# Substitutions in an antibody Fv directed at a cold-shock protein

Target, a cold-shock protein from Pseudomonadota (possibly one domain of it): MFAGIEPEPVIEEEPVDQQPQSDKPVGANNGVVKWFSTDKGYGFIQDDDGSEVFVHFRSIVGEGRRILREGQNVTFDVVTSDKGPQADNVRGA

Starting antibody Fv: VH: EVQLQQSGAELVKPGASVKLSCKASGYTFTDSEMHWVKQRPGQGLEWIGLIYPEFGATYYNEKFKTRATLTVDKSSSTAYMQLSSLTSEDSAVYYCAREYFSSTGFYFDVWGTGTTVTVSS VL: QIVLTQSPALMAASPGEKVTITCSVSSSVSGSFLHWYQQKSETSPKPWIYGASNLASGVPIRFSGSGSGTSYSLTISSLEAEDAATYYCQQTGYLPLTFGGGTKLEIK

Backbone model:
């Protein structure tokens, strides 16, 4: 089965799809993990544009209990919600 | 003891909206995610979405994203789901459920009492 | 999204028999995110087995869970009448969260 849809600055084929491991292009946003609670499975990314973006472990690409470390560089997509920006497709950079 | 008490049965007309409530007790409301699940009569369980009460972050199943709105009131430890543009396909029991976070897994350890919604003309 | 396929959808068995219900997962998930719920008529689902193999509080030891990757099962070593229910598997590792279609277990 094959992958999701995203506009992107890098050269990639547009996938069609839904997998537990993302075939989506690397996200257009860059940031640094401000903090991440391994006990709660969430944290915040400081986006390079100055905003803070909520990240849940399920939005991190990978398997199992996906975690981030304070200070880790990441790429991601931003999904806007009523409560502010949320991260998706989060990868270590 | 952890409990999720849901609001009473709803009888509504097609095209209307409904707002269901789920009052939590016995734990710190902001420490856990709250999920909503649909079950049509005689059918299986369908995940609607989740909300994290501390920050109000939400994730929705795409099937419900345009019609469902999840909110919380932290001061009353109550989660809400509003569902709009109702059709007969929305006639179901709706559950809230707490997701327990542990080193051995993330599962729904407490389910609400369920709210029956009946959509009829 | 991850599809969970339960088999069988409906079964009947006699008290004392061994019962096995399966959950096939369309893409591999960690067992720590694979769970089972029991639901009896007119009641809310109850956690039954979590993290593939851990019994929830109050679940009789005749129940067990096993599996990994794309194949999981729930087993009752010796069926009792009170076990008549519908059993659902669930994965919580990836969005959207998904449930299996259920296995309705009846007593002959």
């Amino acid at each position: 089965m094959f992958a999701g849809i995203e506009p992107e600055p890098v050269i990639e084929e547009e996938p069609v799809d839904q997998q537990p491991q993302s075939d989506k292009p690397v996200g257009a946003n860059n940031g640094v993990v401000k903090w991440f609670s391994t006990d709660k499975g969430y944290g915040f990314i400081q986006d390079d544009d100055g905003s803070e973006v909520f990240v849940h472990f399920r939005s991190i690409v990978g398997e199992g209990r996906r975690i981030l470390r304070e200070g880790q560089n990441v790429t991601f997509d931003v999904v806007t919600s009523d409560k502010g920006p949320q991260a998706d497709n989060v990868r270590g950079a | 003891e952890v409990q999720l008490q849901q609001s009473g049965a709803e009888l509504v007309k097609p095209g209307a909206s409904v707002k269901l409530s789920c009052k939590a007790s016995g734990y710190t409301f902001t420490d856990s995610e709250m999920h909503w699940v649909k079950q049509r009569p005689g059918q299986g369980l369908e995940w609607i979405g989740l909300i994290y009460p501390e920050f109000g972050a939400t994730y929705y199943n795409e099937k419900f994203k345009t019609r469902a709105t999840l909110t919380v009131d932290k001061s009353s430890s109550t989660a809400y789901m509003q569902l709009s543009s109702l059709t007969s396909e929305d006639s179901a029991v709706y559950y809230c459920a707490r997701e327990y976070f542990s080193s051995t897994g993330f599962y729904f350890d407490v389910w609400g009492t369920g709210t029956t919604v009946t959509v009829s003309s | 999204q991850i599809v969970l396929t339960q088999s069988p959808a409906l079964m009947a068995a006699s008290p004392g028999e061994k019962v096995t219900i399966t959950c096939s997962v369309s893409s591999s998930v960690s067992g720590s995110f694979l769970h089972w719920y029991q639901q009896k008529s007119e009641t809310s689902p109850k956690p039954w087995i979590y993290g593939a193999s851990n019994l929830a509080s109050g679940v009789p030891i005749r129940f067990s869970g096993s599996g990994s990757g794309t194949s999981y099962s729930l087993t009752i070593s010796s069926l009792e009448a009170e076990d008549a229910a519908t059993y659902y598997c669930q994965q919580t590792g990836y969005l959207p969260l998904t449930f299996g279609g259920g296995t309705k277990l009846e007593i002959k």

The site combined an aromatic strand surface on the target (Trp35, Tyr42, Phe44, Phe54, His56), a short helix bearing Phe57 and Arg58, and loops carrying Lys40, Arg65 and Arg66. Antibody residues are marked HC (heavy chain) or LC (light chain), and unmarked residues belong to the target. Numbering is sequential along each chain and follows no antibody scheme. All structures and effects on binding came from computation, not experiment.

## 1. HC Glu33Pro, Phe101Trp and Phe106Tyr

These substitutions were predicted to weaken binding relative to the starting design, which remained the baseline. HC Glu33 had hydrogen-bonded to His56 and formed a salt bridge with Arg58, while HC Phe101 lay against Lys40 and HC Phe106 against Phe57 and Arg65. The variant could not be placed reliably. Proline cannot supply glutamate's polar contacts, although the enlarged rings may also have contributed.

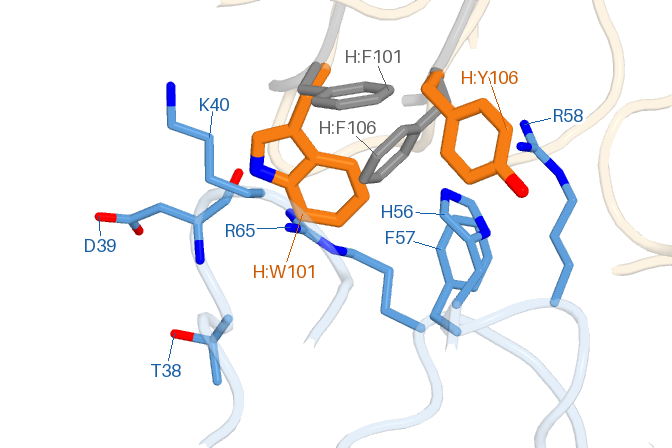
HC Phe101Trp and Phe106Tyr overlaid on the baseline pose near Lys40, Phe57 and Arg65, with old side chains gray, new ones orange and target residues blue. The close-ups each come from a single predicted structure, whose polar contacts are dashed; some don't hold up in repeat predictions, and the text doesn't count them.

## 2. HC Tyr52Val and Phe55Leu

This pair was predicted to strengthen binding greatly and became the baseline. HC Val52 retained the tyrosine's contact with Tyr42, and HC Leu55 kept Tyr42, Phe44 and Phe54 while giving up Trp35. The pose shifted, suggesting that a less bulky loop settled better against the aromatic surface, but neither substitution was tested alone.

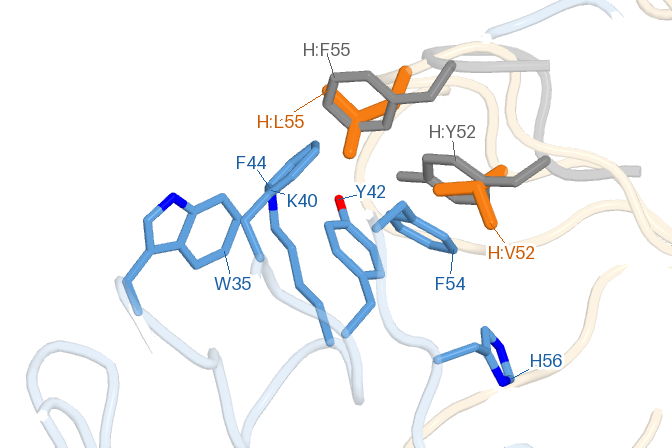
HC Tyr52Val and Phe55Leu beside Trp35, Tyr42, Phe44 and Phe54.

## 3. HC Gly56Phe and LC Gly93Arg

Predicted binding weakened, and the pair was dropped. HC Phe56 packed against Lys83, LC Arg93 hydrogen-bonded to the backbone of Arg58, Ile60, Gly62 and Gly64, and LC Ser28 gained a bond to Glu63. However, the backbone bond from LC Gly93 to Arg66 gave way to a positive charge near that arginine. Repulsion may have outweighed the added contacts.

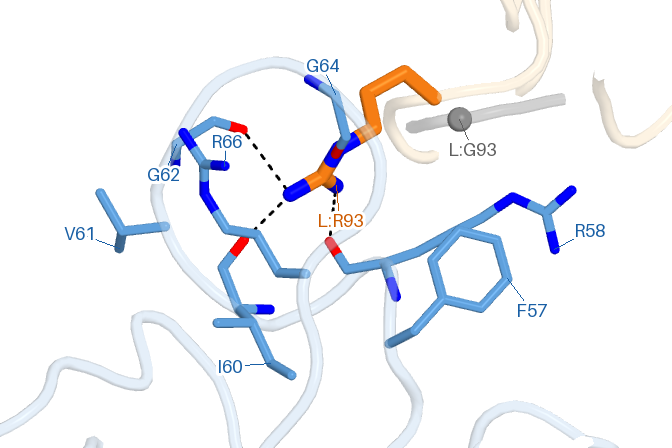
LC Gly93Arg among Arg58, Ile60, Gly62, Gly64 and Arg66.

## 4. HC Leu55Glu and Phe106Ala

The two changes were predicted to weaken binding sharply, so the baseline stood. No dependable pose emerged. Glutamate put a charge where HC Leu55 had met three aromatic rings, and alanine removed the HC Phe106 ring from Phe57 and Arg65. Both plausibly cost nonpolar packing.

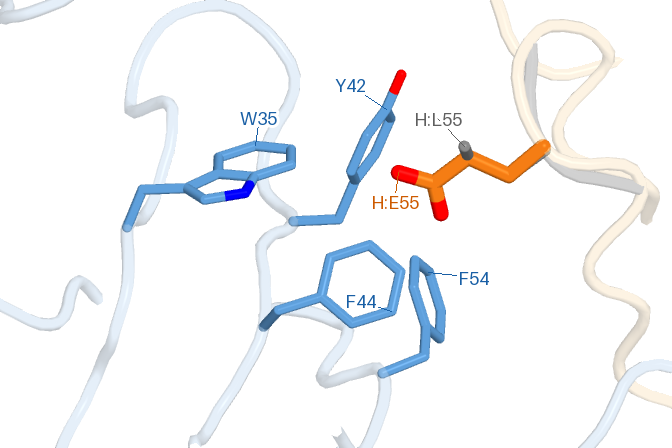
HC Leu55Glu overlaid on the baseline pose near Tyr42, Phe44 and Phe54.

## 5. HC Tyr59Gln and LC Leu95Trp

Much weaker binding was predicted for this variant, which was set aside. In the baseline, HC Tyr59 rested on Phe54 and His56, and LC Leu95 on Arg58. Without a trustworthy model of the new complex, the loss of one ring could not be separated from the addition of another.

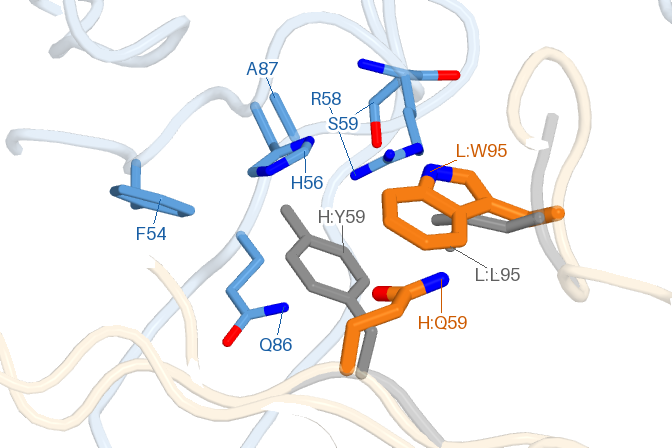
HC Tyr59Gln and LC Leu95Trp overlaid on the baseline pose around Phe54, His56 and Arg58.

## 6. HC Leu50Tyr, Val52Asp and Ala57Gly

Together these were predicted to weaken binding severely, and none was kept. HC Val52 had packed against Tyr42 and HC Ala57 against Phe54, while HC Leu50 only grazed Arg58. The new pose was uncertain, but aspartate and glycine probably offered the aromatic surface less to pack against.

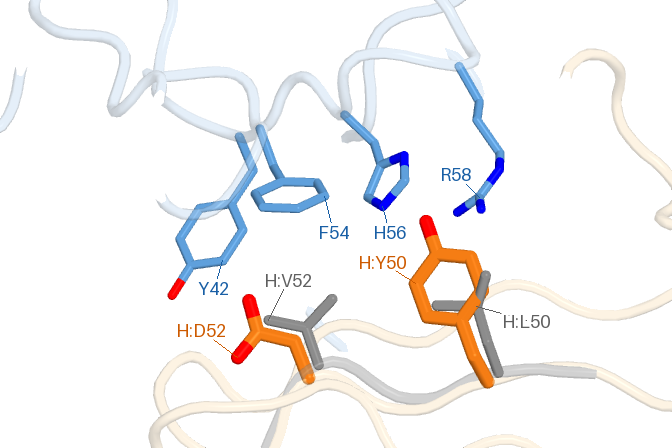
HC Leu50Tyr and Val52Asp overlaid on the baseline pose near Tyr42, His56 and Arg58.

## 7. HC Ser102Glu and Ser103Tyr

Predicted binding was essentially unchanged, and the baseline was retained. Both serines had only brushed Arg65, and neither replacement made a lasting contact, so the added acid found no salt bridge. HC Phe101 lost its packing against Lys40 without evident net cost.

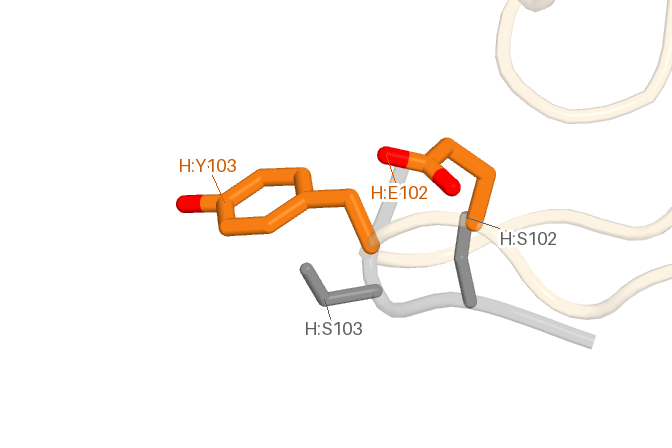
HC Ser102Glu and Ser103Tyr, with the old binder overlaid on the new pose and no target residue close enough to draw.

## 8. HC Ala57Ile and Ser102Tyr

This combination was predicted to weaken binding greatly and was discarded. HC Ile57 kept Phe54 and reached Phe2, whereas HC Tyr102 found no steady partner. The pose shifted, adding contacts with Arg58, Ser59 and Arg65 but removing the packing of HC Glu33 on His56, HC Val52 on Tyr42 and HC Leu55 on Phe44. The losses on the aromatic surface may have mattered more.

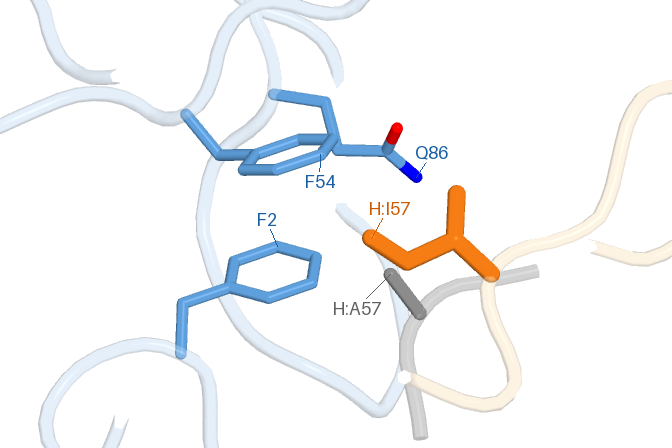
HC Ala57Ile with Phe2, Phe54 and Gln86.

## 9. HC Ala57Ile and Thr104Asp

Binding was predicted to strengthen greatly, and both substitutions entered the baseline. HC Ile57 presented a larger nonpolar side chain to Phe54. HC position 104 made no stable contact before or after, although aspartate might complement the basic site from a distance. The contacts did not establish which change mattered, but isoleucine was evidently acceptable here, casting suspicion on HC Ser102Tyr or its combination with isoleucine in variant 8.

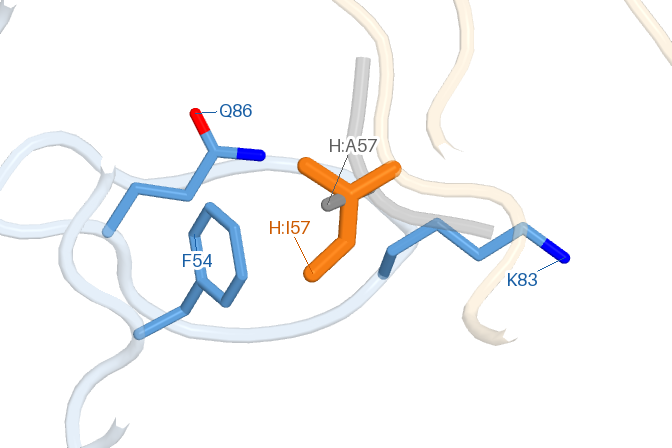
HC Ala57Ile with Phe54, Lys83 and Gln86.

## 10. HC Ser32Ala, HC Leu55Phe and LC Leu95Trp

These three were predicted to strengthen binding and were carried forward. HC Leu55 had by now contacted only Phe44 and Phe54; the restored phenylalanine met Trp35, Tyr42 and Phe44. LC Trp95 kept the leucine's contact with Arg58, added His56 and hydrogen-bonded to Ser59. HC position 32 stayed out of steady contact.

As the pose shifted, HC Ile57 reached Gln86, HC Phe101 exchanged Lys40 for Arg65, and HC Phe106 picked up Lys40. Broader aromatic packing plausibly explained the gain. The acceptance of LC Trp95 also pointed toward HC Tyr59Gln as the liability in variant 5, though the backgrounds differed.

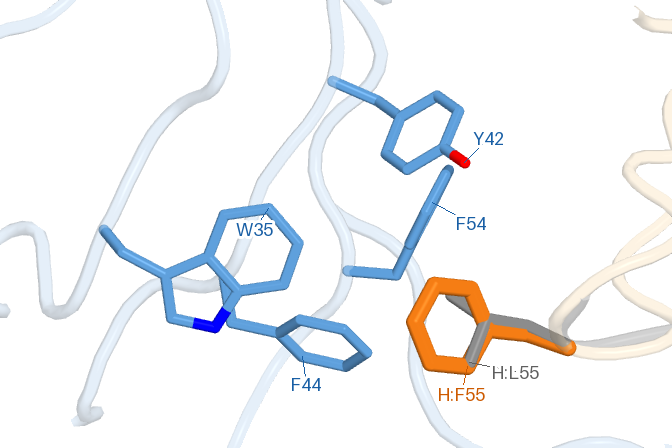
HC Leu55Phe near Trp35, Tyr42, Phe44 and Phe54, with the old binder overlaid on the new pose.

## 11. HC Phe55Ile, LC Thr92Asp and LC Gly93Ser

The prediction was for weaker binding, leaving the baseline in place. Both LC positions kept their backbone bonds, while LC Asp92 added a salt bridge to Arg58 and LC Ser93 a hydrogen bond to Arg66. In the shifted pose, HC Glu54 also engaged Lys40 and Tyr42. Yet HC Ile55 touched only Phe54, and the polar gains apparently failed to replace its lost packing on Trp35, Tyr42 and Phe44.

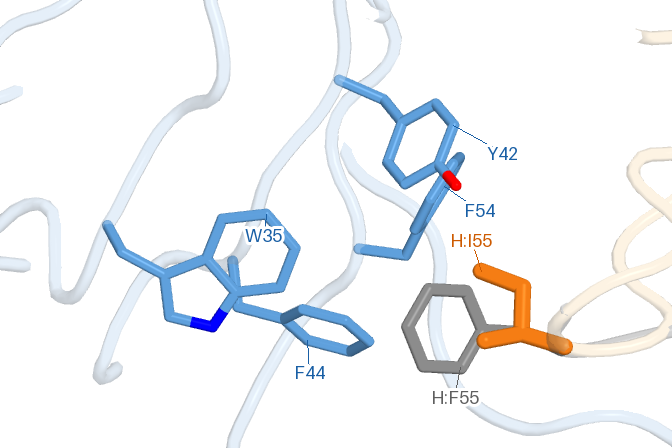
HC Phe55Ile beside Trp35, Tyr42, Phe44 and Phe54.

## 12. HC Val52Met and Phe55Ile

This pair was predicted to weaken binding and was not adopted. HC Met52 extended from Tyr42 to Phe54 and His56, while HC Ile55 met Tyr42 and Phe54 but missed Trp35 and Phe44. The pose moved, pairing HC Glu54 with Lys40 and parting HC Ile57 from Gln86. Variants 11 and 12 together suggested that isoleucine, which branches near the backbone, suited HC position 55 poorly.

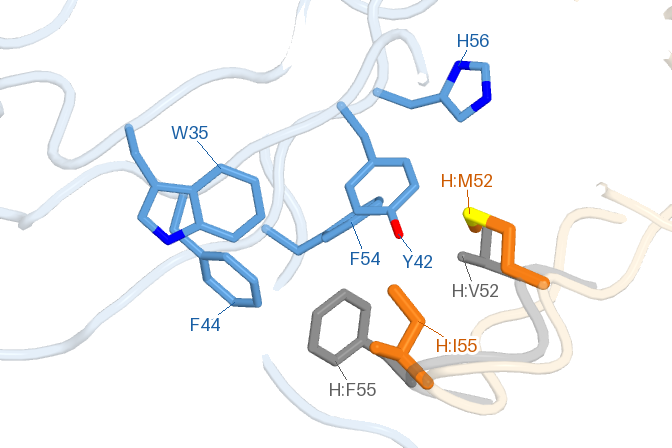
HC Val52Met and Phe55Ile with Trp35, Tyr42, Phe44, Phe54 and His56.

## 13. HC Tyr59Arg and Phe101Met

Modelled binding weakened sharply, and the baseline held. HC Tyr59 had covered Phe54 and His56, and HC Phe101 had lain against Asp39 and Arg65. No reliable pose was obtained, so lost ring packing and extra positive charge at a basic site remained only possible causes.

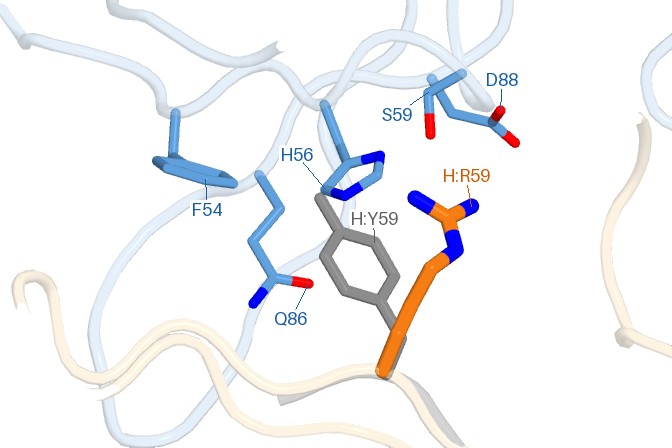
HC Tyr59Arg overlaid on the baseline pose near Phe54, His56 and Gln86.

## 14. HC Thr30Ser, HC Tyr59Met and LC Leu97Trp

These substitutions were predicted to weaken binding greatly and were rejected. HC Met59 kept His56 but lost Phe54, LC Trp97 contacted Arg58 as leucine had, and HC position 30 remained peripheral. With a shift in pose, Lys40 passed from HC Phe106 to HC Phe101. Every variant replacing HC Tyr59 had fared poorly, suggesting a need for its ring, although each carried other changes.

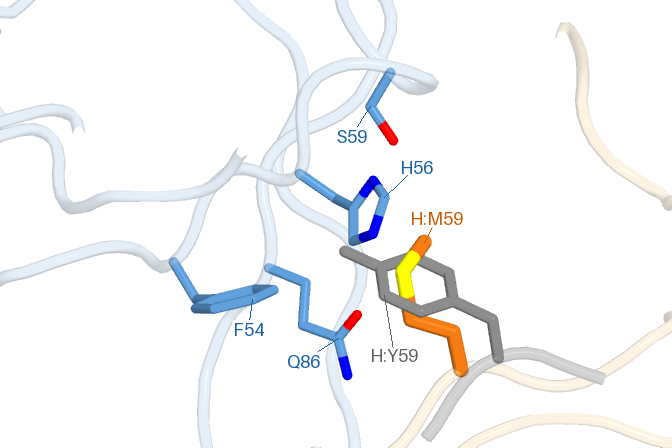
HC Tyr59Met with Phe54, His56, Ser59 and Gln86.

## 15. LC Phe33Leu and Tyr94Thr

The pair left predicted binding about the same and did not displace the baseline. LC Leu33 kept Gly64 but lost Phe57 and Arg65. LC Thr94 lost both the hydrogen bond to the Gly62 backbone and the packing on Arg66. Either these contacts contributed little, or the shifted pose, which brought HC Tyr59 against Gln86, compensated.

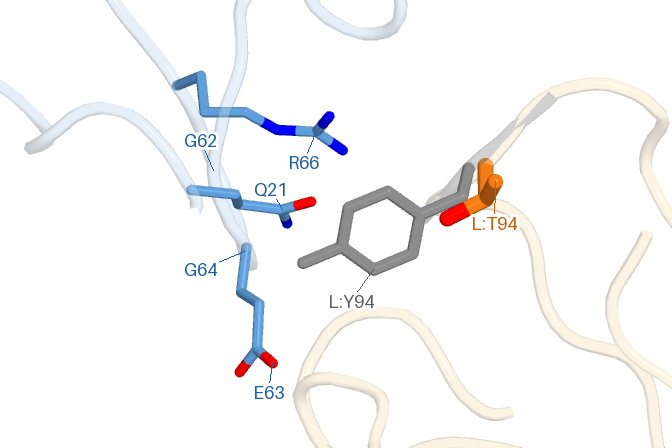
LC Tyr94Thr near Gly62, Glu63, Gly64 and Arg66.

## 16. HC Phe101Asp and LC Leu97Arg

Introducing these charges was predicted to weaken binding severely, and neither was retained. The complex could not be modelled with confidence. HC Phe101 had packed against Asp39 and Arg65, and LC Leu97 against Arg58, so each substitution risked trading a packing contact for repulsion: aspartate beside Asp39, and arginine beside Arg58.

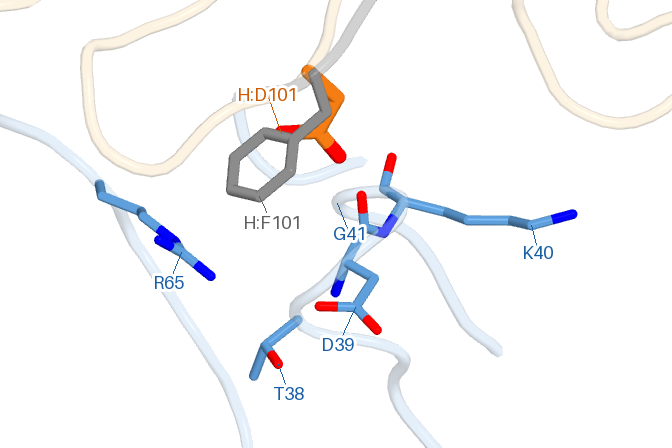
HC Phe101Asp overlaid on the baseline pose near Asp39, Lys40 and Arg65.

## 17. HC Thr30Leu, HC Leu50Arg and LC Tyr94Phe

Far weaker binding was predicted, and the baseline was kept. The antibody adopted a different pose, in which HC Leu30 had no steady contact and HC Arg50 bonded to the Arg58 backbone. LC Phe94, lacking the hydroxyl, left Gly62 and Arg66 for Gly64 and Arg65. A positive charge where HC Leu50 had grazed Arg58 may have driven the rearrangement, since variant 15 had tolerated losing LC Tyr94.

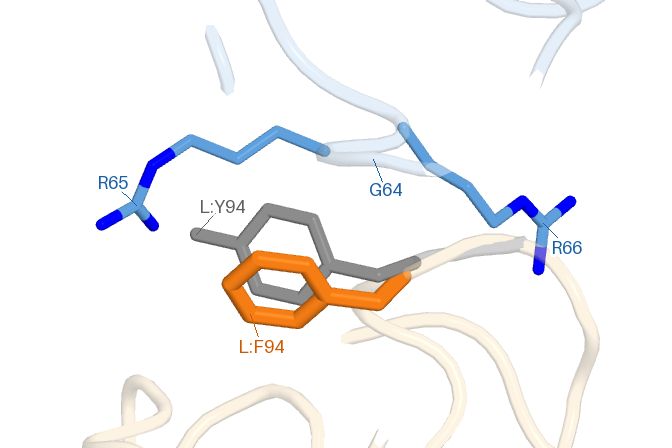
LC Tyr94Phe near Gly64, Arg65 and Arg66, with the old binder overlaid on the new pose.

## The final design and what the predictions favored

Variant 10 was the best design, with far stronger predicted binding than the start and a confidently modelled interface. It carried HC Ser32Ala, Tyr52Val, Ala57Ile and Thr104Asp, together with LC Leu95Trp; HC position 55 had returned to phenylalanine.

Final sequence: VH: EVQLQQSGAELVKPGASVKLSCKASGYTFTDAEMHWVKQRPGQGLEWIGLIVPEFGITYYNEKFKTRATLTVDKSSSTAYMQLSSLTSEDSAVYYCAREYFSSDGFYFDVWGTGTTVTVSS VL: QIVLTQSPALMAASPGEKVTITCSVSSSVSGSFLHWYQQKSETSPKPWIYGASNLASGVPIRFSGSGSGTSYSLTISSLEAEDAATYYCQQTGYWPLTFGGGTKLEIK

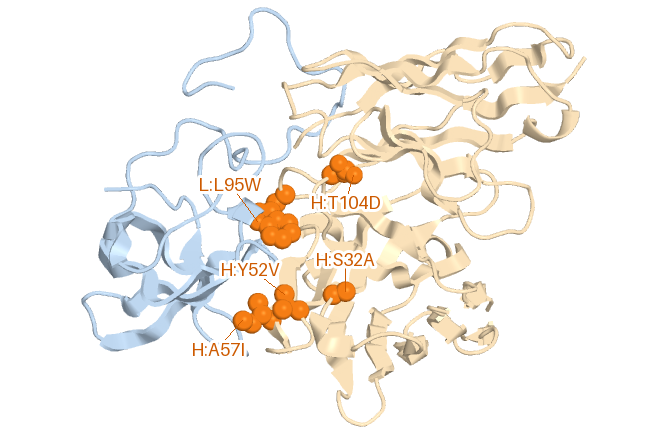
The final complex, with the target pale blue, the binder pale orange and side chains that differ from the start shown as orange spheres.

The predictions favored nonpolar coverage of the target's aromatic strands: a compact valine at HC 52, phenylalanine at HC 55 (where leucine also served), isoleucine at HC 57 and tyrosine at HC 59. Around Arg58, they favored salt bridges from HC Glu33 and HC Glu99, a backbone bond from LC Thr92, and packing from LC Trp95 and LC Leu97. HC Phe101 and HC Phe106 covered Asp39, Lys40, Phe57 and Arg65, while HC Asp31 paired with Lys40. Because substitutions always came in groups, these individual preferences remained inferences.

The predictions argued against charged residues at packing positions, arginine near Arg58 or Arg66, isoleucine at HC 55 and loss of the HC Tyr59 ring. Extra polar contacts did not rescue variants that gave up packing on the aromatic strands.